# Side-chain replacements in a minibinder against N-acetyltransferase GCN5

The starting design was a 64-residue helical minibinder that lay against N-acetyltransferase GCN5 from Fusobacteriaceae through its second and third helices and its C-terminal loop.

Target sequence: MEEVKNYLEKIEISPLKYEDIEDIVEMLKNPEVCRYLFFAPAPEEVYRGYFEPIAAQMEGELKEGRKPSNMVFILREISSGNFIGQFGVMAVPMIEGVYEIGYQLMEEYWGRGIGTFACEMALDYIFDTLKGHRAEANCYSTNRGSKKVLEKCGFAYEGELRGYYRVGEEFIGRSNYGLLRTDRD

Starting design: GAERYIEAIRNVPRDRIEGLRALTRILAEVAERVRESSGEEREEYSAVLDLLFYILFQMIQSGF

Folding the sequences together gives this model.
Amino acid sequence: MEEVKNYLEKIEISPLKYEDIEDIVEMLKNPEVCRYLFFAPAPEEVYRGYFEPIAAQMEGELKEGRKPSNMVFILREISSGNFIGQFGVMAVPMIEGVYEIGYQLMEEYWGRGIGTFACEMALDYIFDTLKGHRAEANCYSTNRGSKKVLEKCGFAYEGELRGYYRVGEEFIGRSNYGLLRTDRD
Amino acid sequence: GAERYIEAIRNVPRDRIEGLRALTRILAEVAERVRESSGEEREEYSAVLDLLFYILFQMIQSGF
């Protein structure tokens, strides 16, 4: 918690707005950022076609004082205003109280504990704001960085879907993780 | 109504890029229907919208 407090003094977290989408699109042009993403690289209209509607939905809900169940947060460095990355919280349809998280950071911000910080903020939103009772995450079985972040945040490993993703000429697994609200007591 | 968007989702191309293009076009149209509708009709479109957001989230933000 002391580490989280230190990041809150250096990193601004805000709901996604339309003007942030250009930064997300630019981040997703970096092949290293796309290495462990199934959808990427993709044409930028695909990214805009996802992020523009969700920004609009969030704006409407926030103006009415509601807490979006489908939420994207933007991270910016306070001292410079530089875009750091984004993290998302998405309600699992028809499965009440269950939310999935995901994120991407600009490559220059990797290896600094910011992924763990983003994950903790997503969990706070799920459990404290949305009053959810389960968070989920998944990653390529080869994504050691994401696995470390999930473990540090207290996620339980729940298994691997073997040979799930075609990546080049190989099939790699999908590693699945879950965390219950009561696990964080 | 909302049934035409279920049919459109069923007919999304299997190619990854063309499938993503189609899904995001459907998402934009359904989002517009939610904004333009009310009552039960809006609830039906909103359910489809939530499903599309979730499907695309799995594909766009699944790299934790």
């Amino acid at each position: 918690m002391e580490e989280v407090k230190n990041y809150l003094e250096k990193i601004e977290i805000s709901p996604l707005k339309y003007e942030d989408i250009e930064d997300i699109v630019e981040m997703l042009k970096n092949p290293e950022v796309c290495r462990y993403l199934f959808f990427a690289p993709a044409p930028e209209e695909v990214y805009r076609g996802y992020f523009e509607p969700i920004a609009a939905q969030m704006e409407g809900e926030l103006k009415e004082g509601r807490k979006p169940s489908n939420m994207v947060f933007i991270l910016r460095e306070i001292s410079s205003g530089n875009f750091i990355g984004q993290f998302g919280v998405m309600a699992v349809p028809m499965i009440e109280g269950v939310y999935e998280i995901g994120y991407q950071l600009m490559e220059e911000y990797w290896g600094r504990g910011i992924g763990t910080f983003a994950c903790e903020m997503a969990l706070d939103y799920i459990f404290d704001t949305l009053k959810g009772h389960r968070a989920e995450a998944n990653c390529y079985s080869t994504n050691r960085g994401s696995k470390k972040v999930l473990e540090k945040c207290g996620f339980a490993y729940e298994g691997e879907l073997r040979g799930y993703y075609r990546v080049g000429e190989e099939f790699i697994g999908r590693s699945n993780y879950g965390l219950l609200r009561t696990d964080r007591d | 109504g909302a049934e035409r968007y279920i049919e459109a989702i069923r007919n999304v191309p299997r190619d990854r890029i063309e499938g993503l293009r189609a899904l995001t076009r459907i998402l934009a149209e359904v989002a517009e229907r939610v904004r333009e509708s009310s009552g039960e009709e809006r609830e039906e479109y909103s359910a489809v919208l939530d499903l599309l957001f979730y499907i695309l989230f799995q594909m766009i933000q699944s790299g934790f």

All structures and changes in binding described here were computed, and none was measured in the laboratory.

Binder helix 2 ran along the target's Phe38–Pro43 loop and the helix that follows it. From helix 3, the binder's Phe53, Tyr54 and Phe57 covered a largely nonpolar surface around target Met90, while its Gln58 and Gln61 supplied hydrogen bonds. The terminal Phe64 lay among target Ile101, Tyr103, Val149 and Leu150. Each trial modified the best design so far, the incumbent, and was compared with it. Replacements always refer to binder positions.

## The surface around target Phe39 and Tyr50

In the first trial, L20M/I60F was predicted to bind about as well as the incumbent and was not kept. Met20 touched target Phe39 and Val46, just as leucine had. Phe60 added target Phe51 to its contacts with Phe39 and Tyr50, but binder Leu27 lost Tyr50. This nonpolar surface appeared to accept the new side chains without rewarding them.

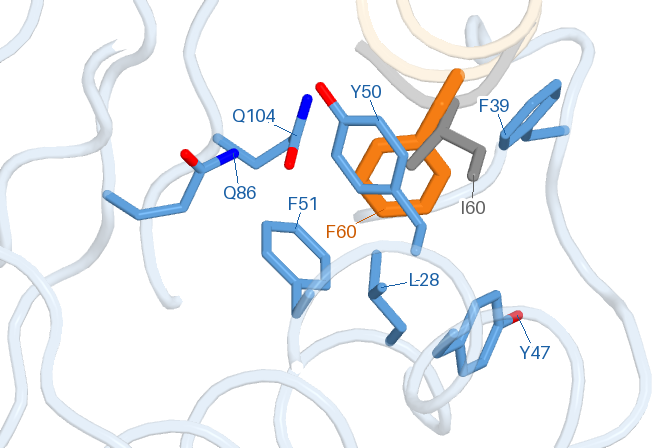
I60F is shown near target Phe39, Tyr50 and Phe51, with the old side chain gray, the new one orange and target residues blue. Each close-up shows one of several predicted models, with close polar atoms joined by dashes; the description keeps to bonds found in a majority of the models.

For R16F/I17W/I60M/F64M, modelled binding deteriorated. Phe16 could not reproduce the arginine's hydrogen bonds to the backbone of target Phe39 and Pro41, and Met64 kept only Tyr103 of the terminal phenylalanine's packing partners. Trp17 gained target Phe39, while Met60 made the same contacts as isoleucine. The lost hydrogen bonds were one plausible cause, though no replacement was tested alone.

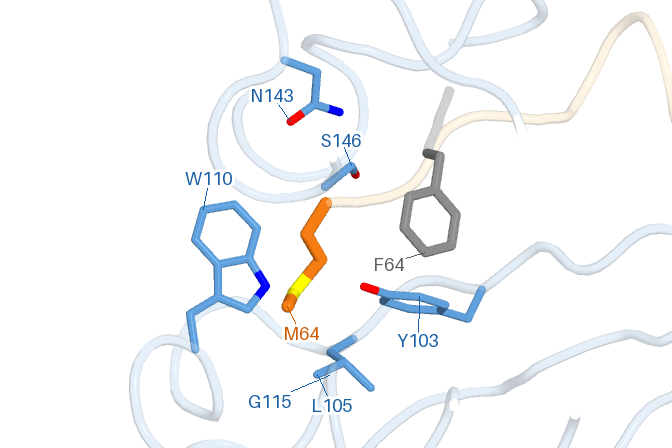
F64M is shown near target Tyr103, Asn143 and Ser146, with the old binder laid onto the new pose.

According to the model, L27Y/I60M lowered affinity. Tyr27 in helix 2 reached target Ile54 and Met60 reached Tyr47, yet binder Phe53 lost target Pro53 and Gln57 while gaining Asn70. The larger ring at position 27 may have displaced this neighbouring phenylalanine.

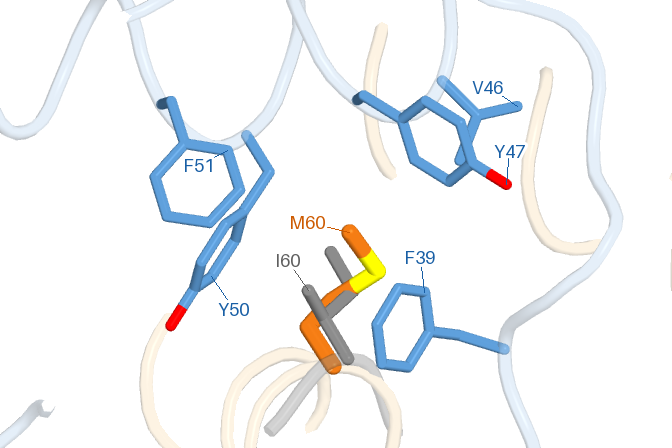
I60M is shown among target Phe39, Tyr47 and Tyr50.

T24V/Q58E gave a binder predicted to be tighter, and it became the incumbent. Valine kept threonine's contacts with target Val46 and Gly49, presenting a methyl group in place of a hydroxyl to this nonpolar patch. Glu58 turned a hydrogen bond with target Arg174 into a salt bridge, although it also placed a negative charge beside target Glu100. Either replacement could have supplied the gain.

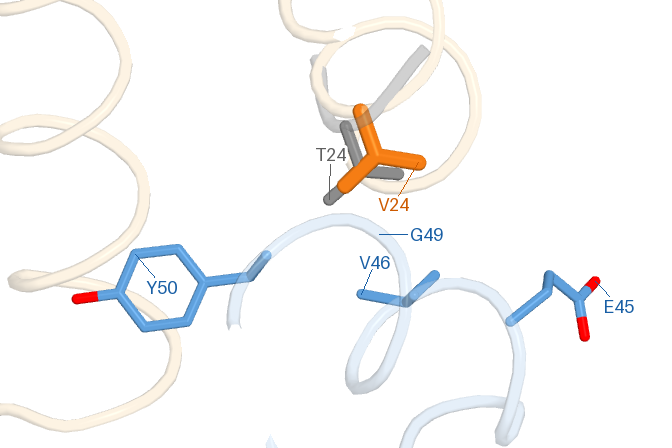
T24V is shown beside target Val46 and Gly49.

## Helix 3 and the adjoining end of helix 2

For L27M/Y54F/F57Y/E58A, expected binding deteriorated sharply. No reliable pose emerged, so the new contacts could not be read. Chemically, the variant removed the salt bridge to target Arg174, took the hydroxyl from binder Tyr54, and added one to Phe57, which had packed closely on target Gly88, Met90 and Ile101.

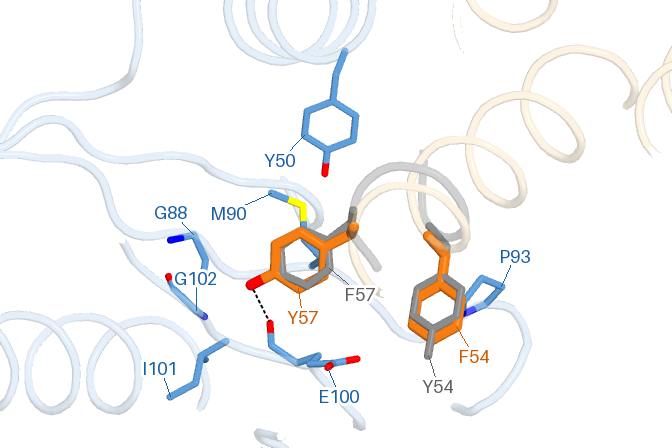
F57Y and Y54F are shown with target Gly88, Met90, Pro93 and Ile101.

After L27R/E58F, computed affinity moved far downward. Arg27 formed hydrogen bonds to the backbone of target Gly49 and Tyr50, but Phe58 merely rested against Arg174, where glutamate had paired with its charge. Binder Phe53 also lost target Pro53 and Met90, and Val24 lost Val46. The new hydrogen bonds apparently could not offset these losses.

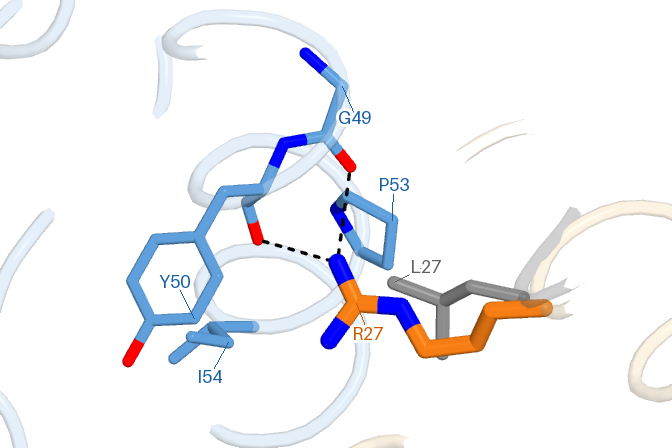
L27R is shown beside target Gly49, Tyr50 and Pro53.

F53L/Y54S was predicted to bind much more loosely than the incumbent. Leu53 retained target Ile54 and Met90 but no longer reached Pro53, and Ser54 retained Pro93 without Val92. Shrinking both aromatic side chains probably left this nonpolar surface poorly covered.

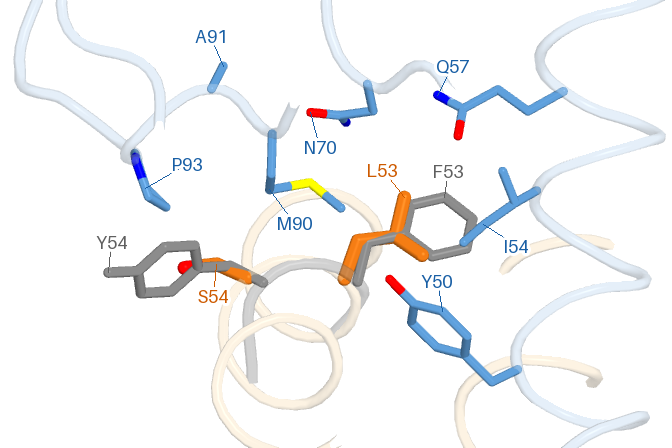
F53L and Y54S are shown facing target Ile54, Met90 and Pro93.

For M59A/I60L, predicted binding improved, and both replacements were carried forward. Ala59 still touched target Phe39 and restored a backbone-to-backbone hydrogen bond with it that the starting design had made. Leu60 added target Val46 to its contacts with Tyr47 and Tyr50. The smaller residue at 59 may have let the backbones approach, and leucine generally suits a helix better than isoleucine, but their contributions were not separated.

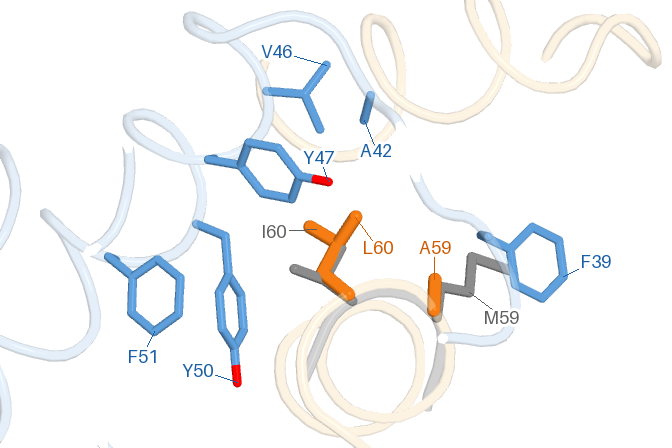
I60L and M59A are shown with target Phe39, Val46, Tyr47 and Tyr50.

## The polar contacts near the C terminus

In the model, I17E/E58Q/Q61G/G63S reduced affinity. Glu17 still lay on target Pro43, and Gln58 hydrogen-bonded to Glu100 and Arg174. The largest change came at position 61, where glutamine had hydrogen-bonded to target Tyr50, Gln86 and Gln104 and packed against Phe51, whereas glycine only grazed Asn138. A new backbone hydrogen bond from Ser63 to target Ser146 seemed insufficient compensation.

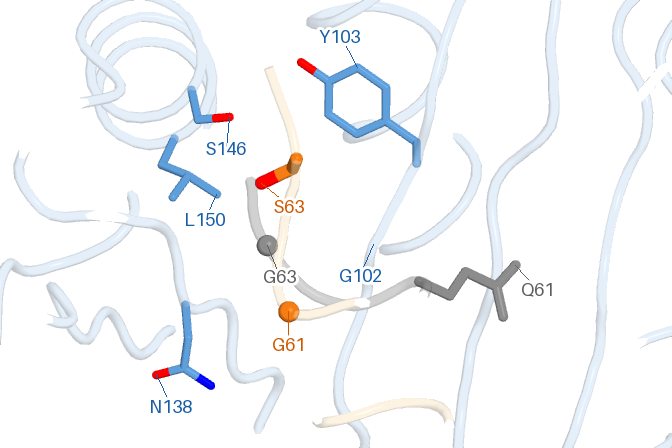
Q61G and G63S are shown near target Tyr103, Asn138 and Ser146, with the old binder laid onto the new pose.

R25K/L60I/Q61A/S62K was also predicted to be looser than the incumbent. Position 25 made no lasting target contact, and Ile60 kept leucine's partners. Lys62 gained a salt bridge with target Glu100 but approached the like charge of Arg174. Ala61 lacked the side-chain hydrogen bonds to target Tyr50 and Gln86, so this trial, like the preceding one, suggested that the glutamine mattered.

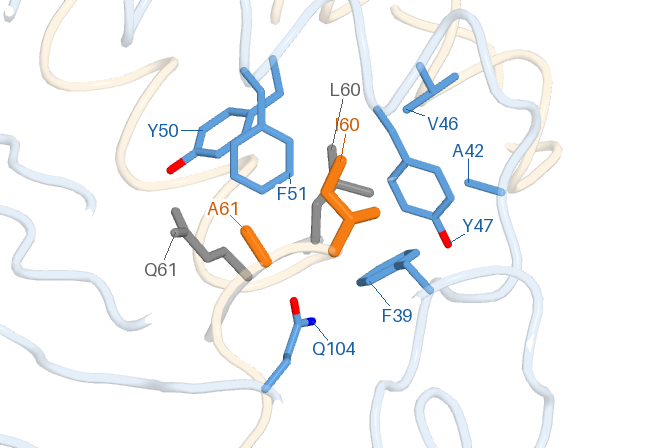
Q61A and L60I are shown with target Val46, Tyr47, Tyr50 and Phe51.

For I17E/E58Q, modelled binding was essentially unchanged, and the incumbent was retained. Glu17 packed on target Pro43 as isoleucine had, while Gln58 gave up the Arg174 salt bridge and hydrogen-bonded to Glu100. Relief of the repulsion from Glu100 may have balanced the lost ion pair. Since this pair was tolerated, the decline with I17E/E58Q/Q61G/G63S most likely came from positions 61 and 63.

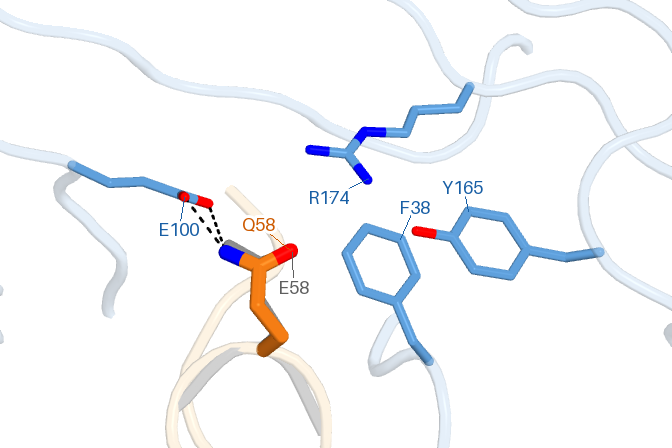
E58Q is shown near target Glu100 and Arg174.

After L20V/E58W, predicted affinity fell steeply. Val20 kept target Val46 and added Phe39, whereas Trp58 packed on Phe39 and Tyr164 and gave up the pairing with Arg174. Together with the E58F variant, this suggested that a large ring was a poor substitute for a polar group beside target Glu100 and Arg174, although a cost from the valine could not be excluded.

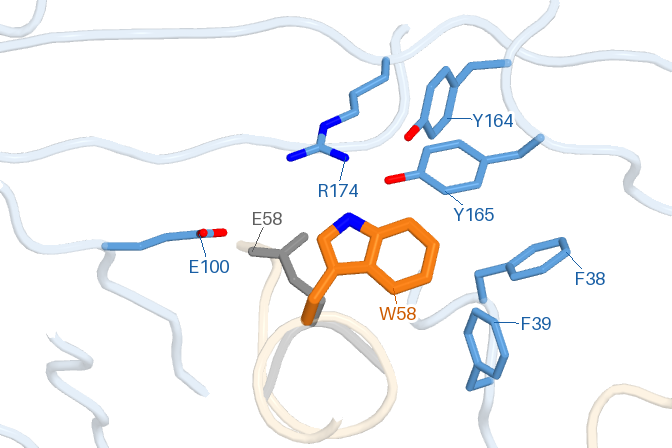
E58W is shown with target Phe39, Glu100, Tyr164 and Arg174.

## The faces of helix 3 and the terminal residue

L27F/Y54F/L56V/F57L was expected to bind far more weakly than the incumbent. The complex could not be placed with confidence, leaving no new contacts to interpret. The variant removed the hydroxyl through which binder Tyr54 bonded to target Glu100 and shrank the side chains facing target Tyr50 and Gly88. The earlier variant without a reliable pose had also altered positions 27, 54 and 57.

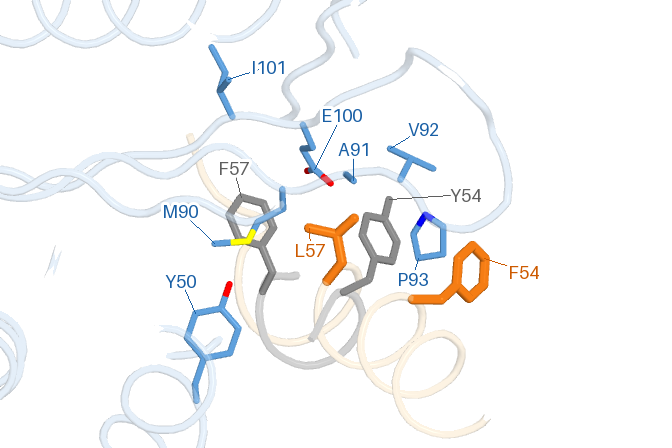
F57L and Y54F are shown with target Met90, Val92, Pro93 and Glu100.

For R16K/L27E/Y54L/E58W, computed binding deteriorated greatly. The pose shifted, and Leu54 kept only target Pro93, losing Met90, Val92 and the hydrogen bond to Glu100. Glu27 and Trp58 scarcely met the target, and Lys16 bonded to the backbone of Phe38 instead of Phe39. Binder Leu56 and Phe57 also lost contacts, suggesting that helix 3 as a whole had become less well seated.

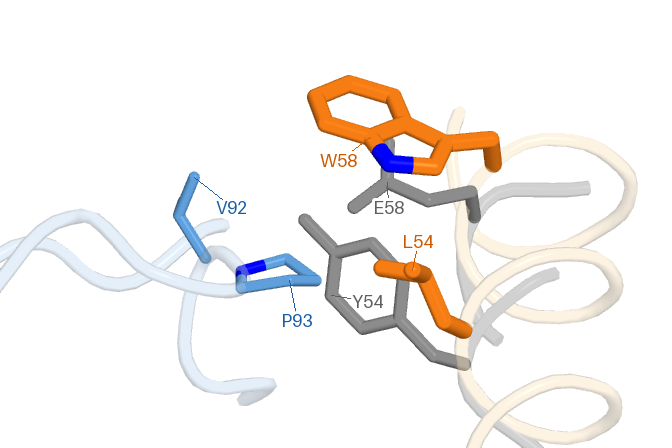
Y54L and E58W are shown near target Val92 and Pro93, with the old binder laid onto the new pose.

By the model's estimate, F53W/L56Q/L60I/S62N sent affinity sharply downward. Trp53 kept the phenylalanine's partners and added target Tyr50, against which Gln56 now placed a polar side chain. Ile60 lost target Val46 and Tyr47, Asn62 lost the hydrogen bond to Glu100, and binder Gln61 ceased packing on Tyr50, Phe51 and Gln86. The loosened end of helix 3 offered a plausible explanation.

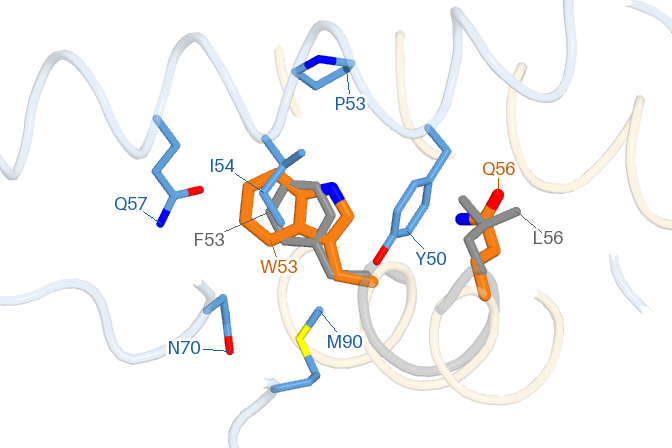
F53W and L56Q are shown with target Tyr50, Pro53, Ile54 and Met90.

R42K/E43R/A47R/F64N was predicted to bind more tightly and became the incumbent. Positions 42, 43 and 47 in helix 3 made no persistent target contact before or after. Asn64 only brushed the target, giving up the phenylalanine's extensive packing, while binder Gly63 gained a backbone hydrogen bond to target Asn143 and Phe53 gained Tyr50. These contacts did not readily explain the improvement.

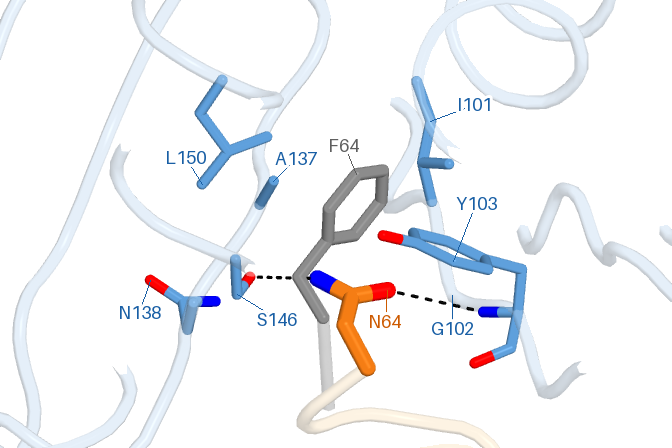
F64N is shown near target Gly102, Tyr103 and Ser146.

## What the target wants from a binder

The best design carried T24V/R42K/E43R/A47R/Q58E/M59A/I60L/F64N. Its interface was modelled with confidence, and its predicted binding was far better than that of the starting design.

Final design: GAERYIEAIRNVPRDRIEGLRALVRILAEVAERVRESSGEEKREYSRVLDLLFYILFEALQSGN

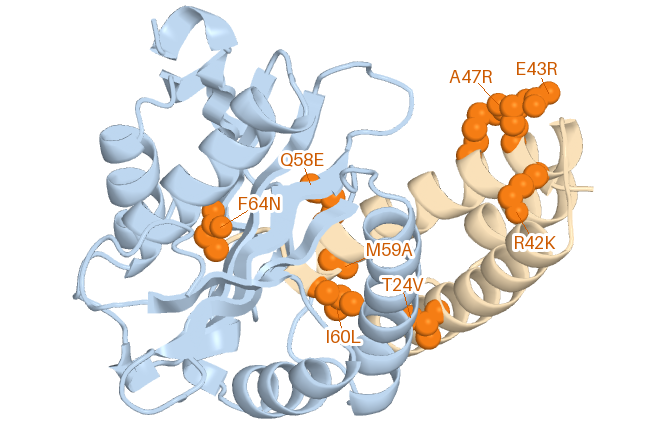
The final complex is shown with the target pale blue, the binder pale orange and the side chains that differ from the start as orange spheres.

The predictions favored an aromatic core of binder Phe53, Tyr54 and Phe57 around target Met90, with the tyrosine hydroxyl bonded to Glu100. Every variant that altered this core fared far worse, although each carried several replacements. Along the target helix from Val46 to Pro53, they favored moderately sized aliphatic side chains: valine at binder position 24 and leucine at 20, 27, 56 and 60. Alanine sufficed at 59, where the backbone met that of target Phe39.

Among polar residues, the predictions favored glutamine at 61 for target Tyr50 and Gln86, glutamate or glutamine at 58 for the Glu100 and Arg174 site, and probably arginine at 16 for the backbone of the Phe39 loop. Position 17 tolerated glutamate, and position 64 did not need a large hydrophobic side chain. The changes to avoid, by the same predictions, were aromatic rings at 58, truncation of Gln61, and aromatic or charged substitutes for Leu27, even where these added contacts of their own.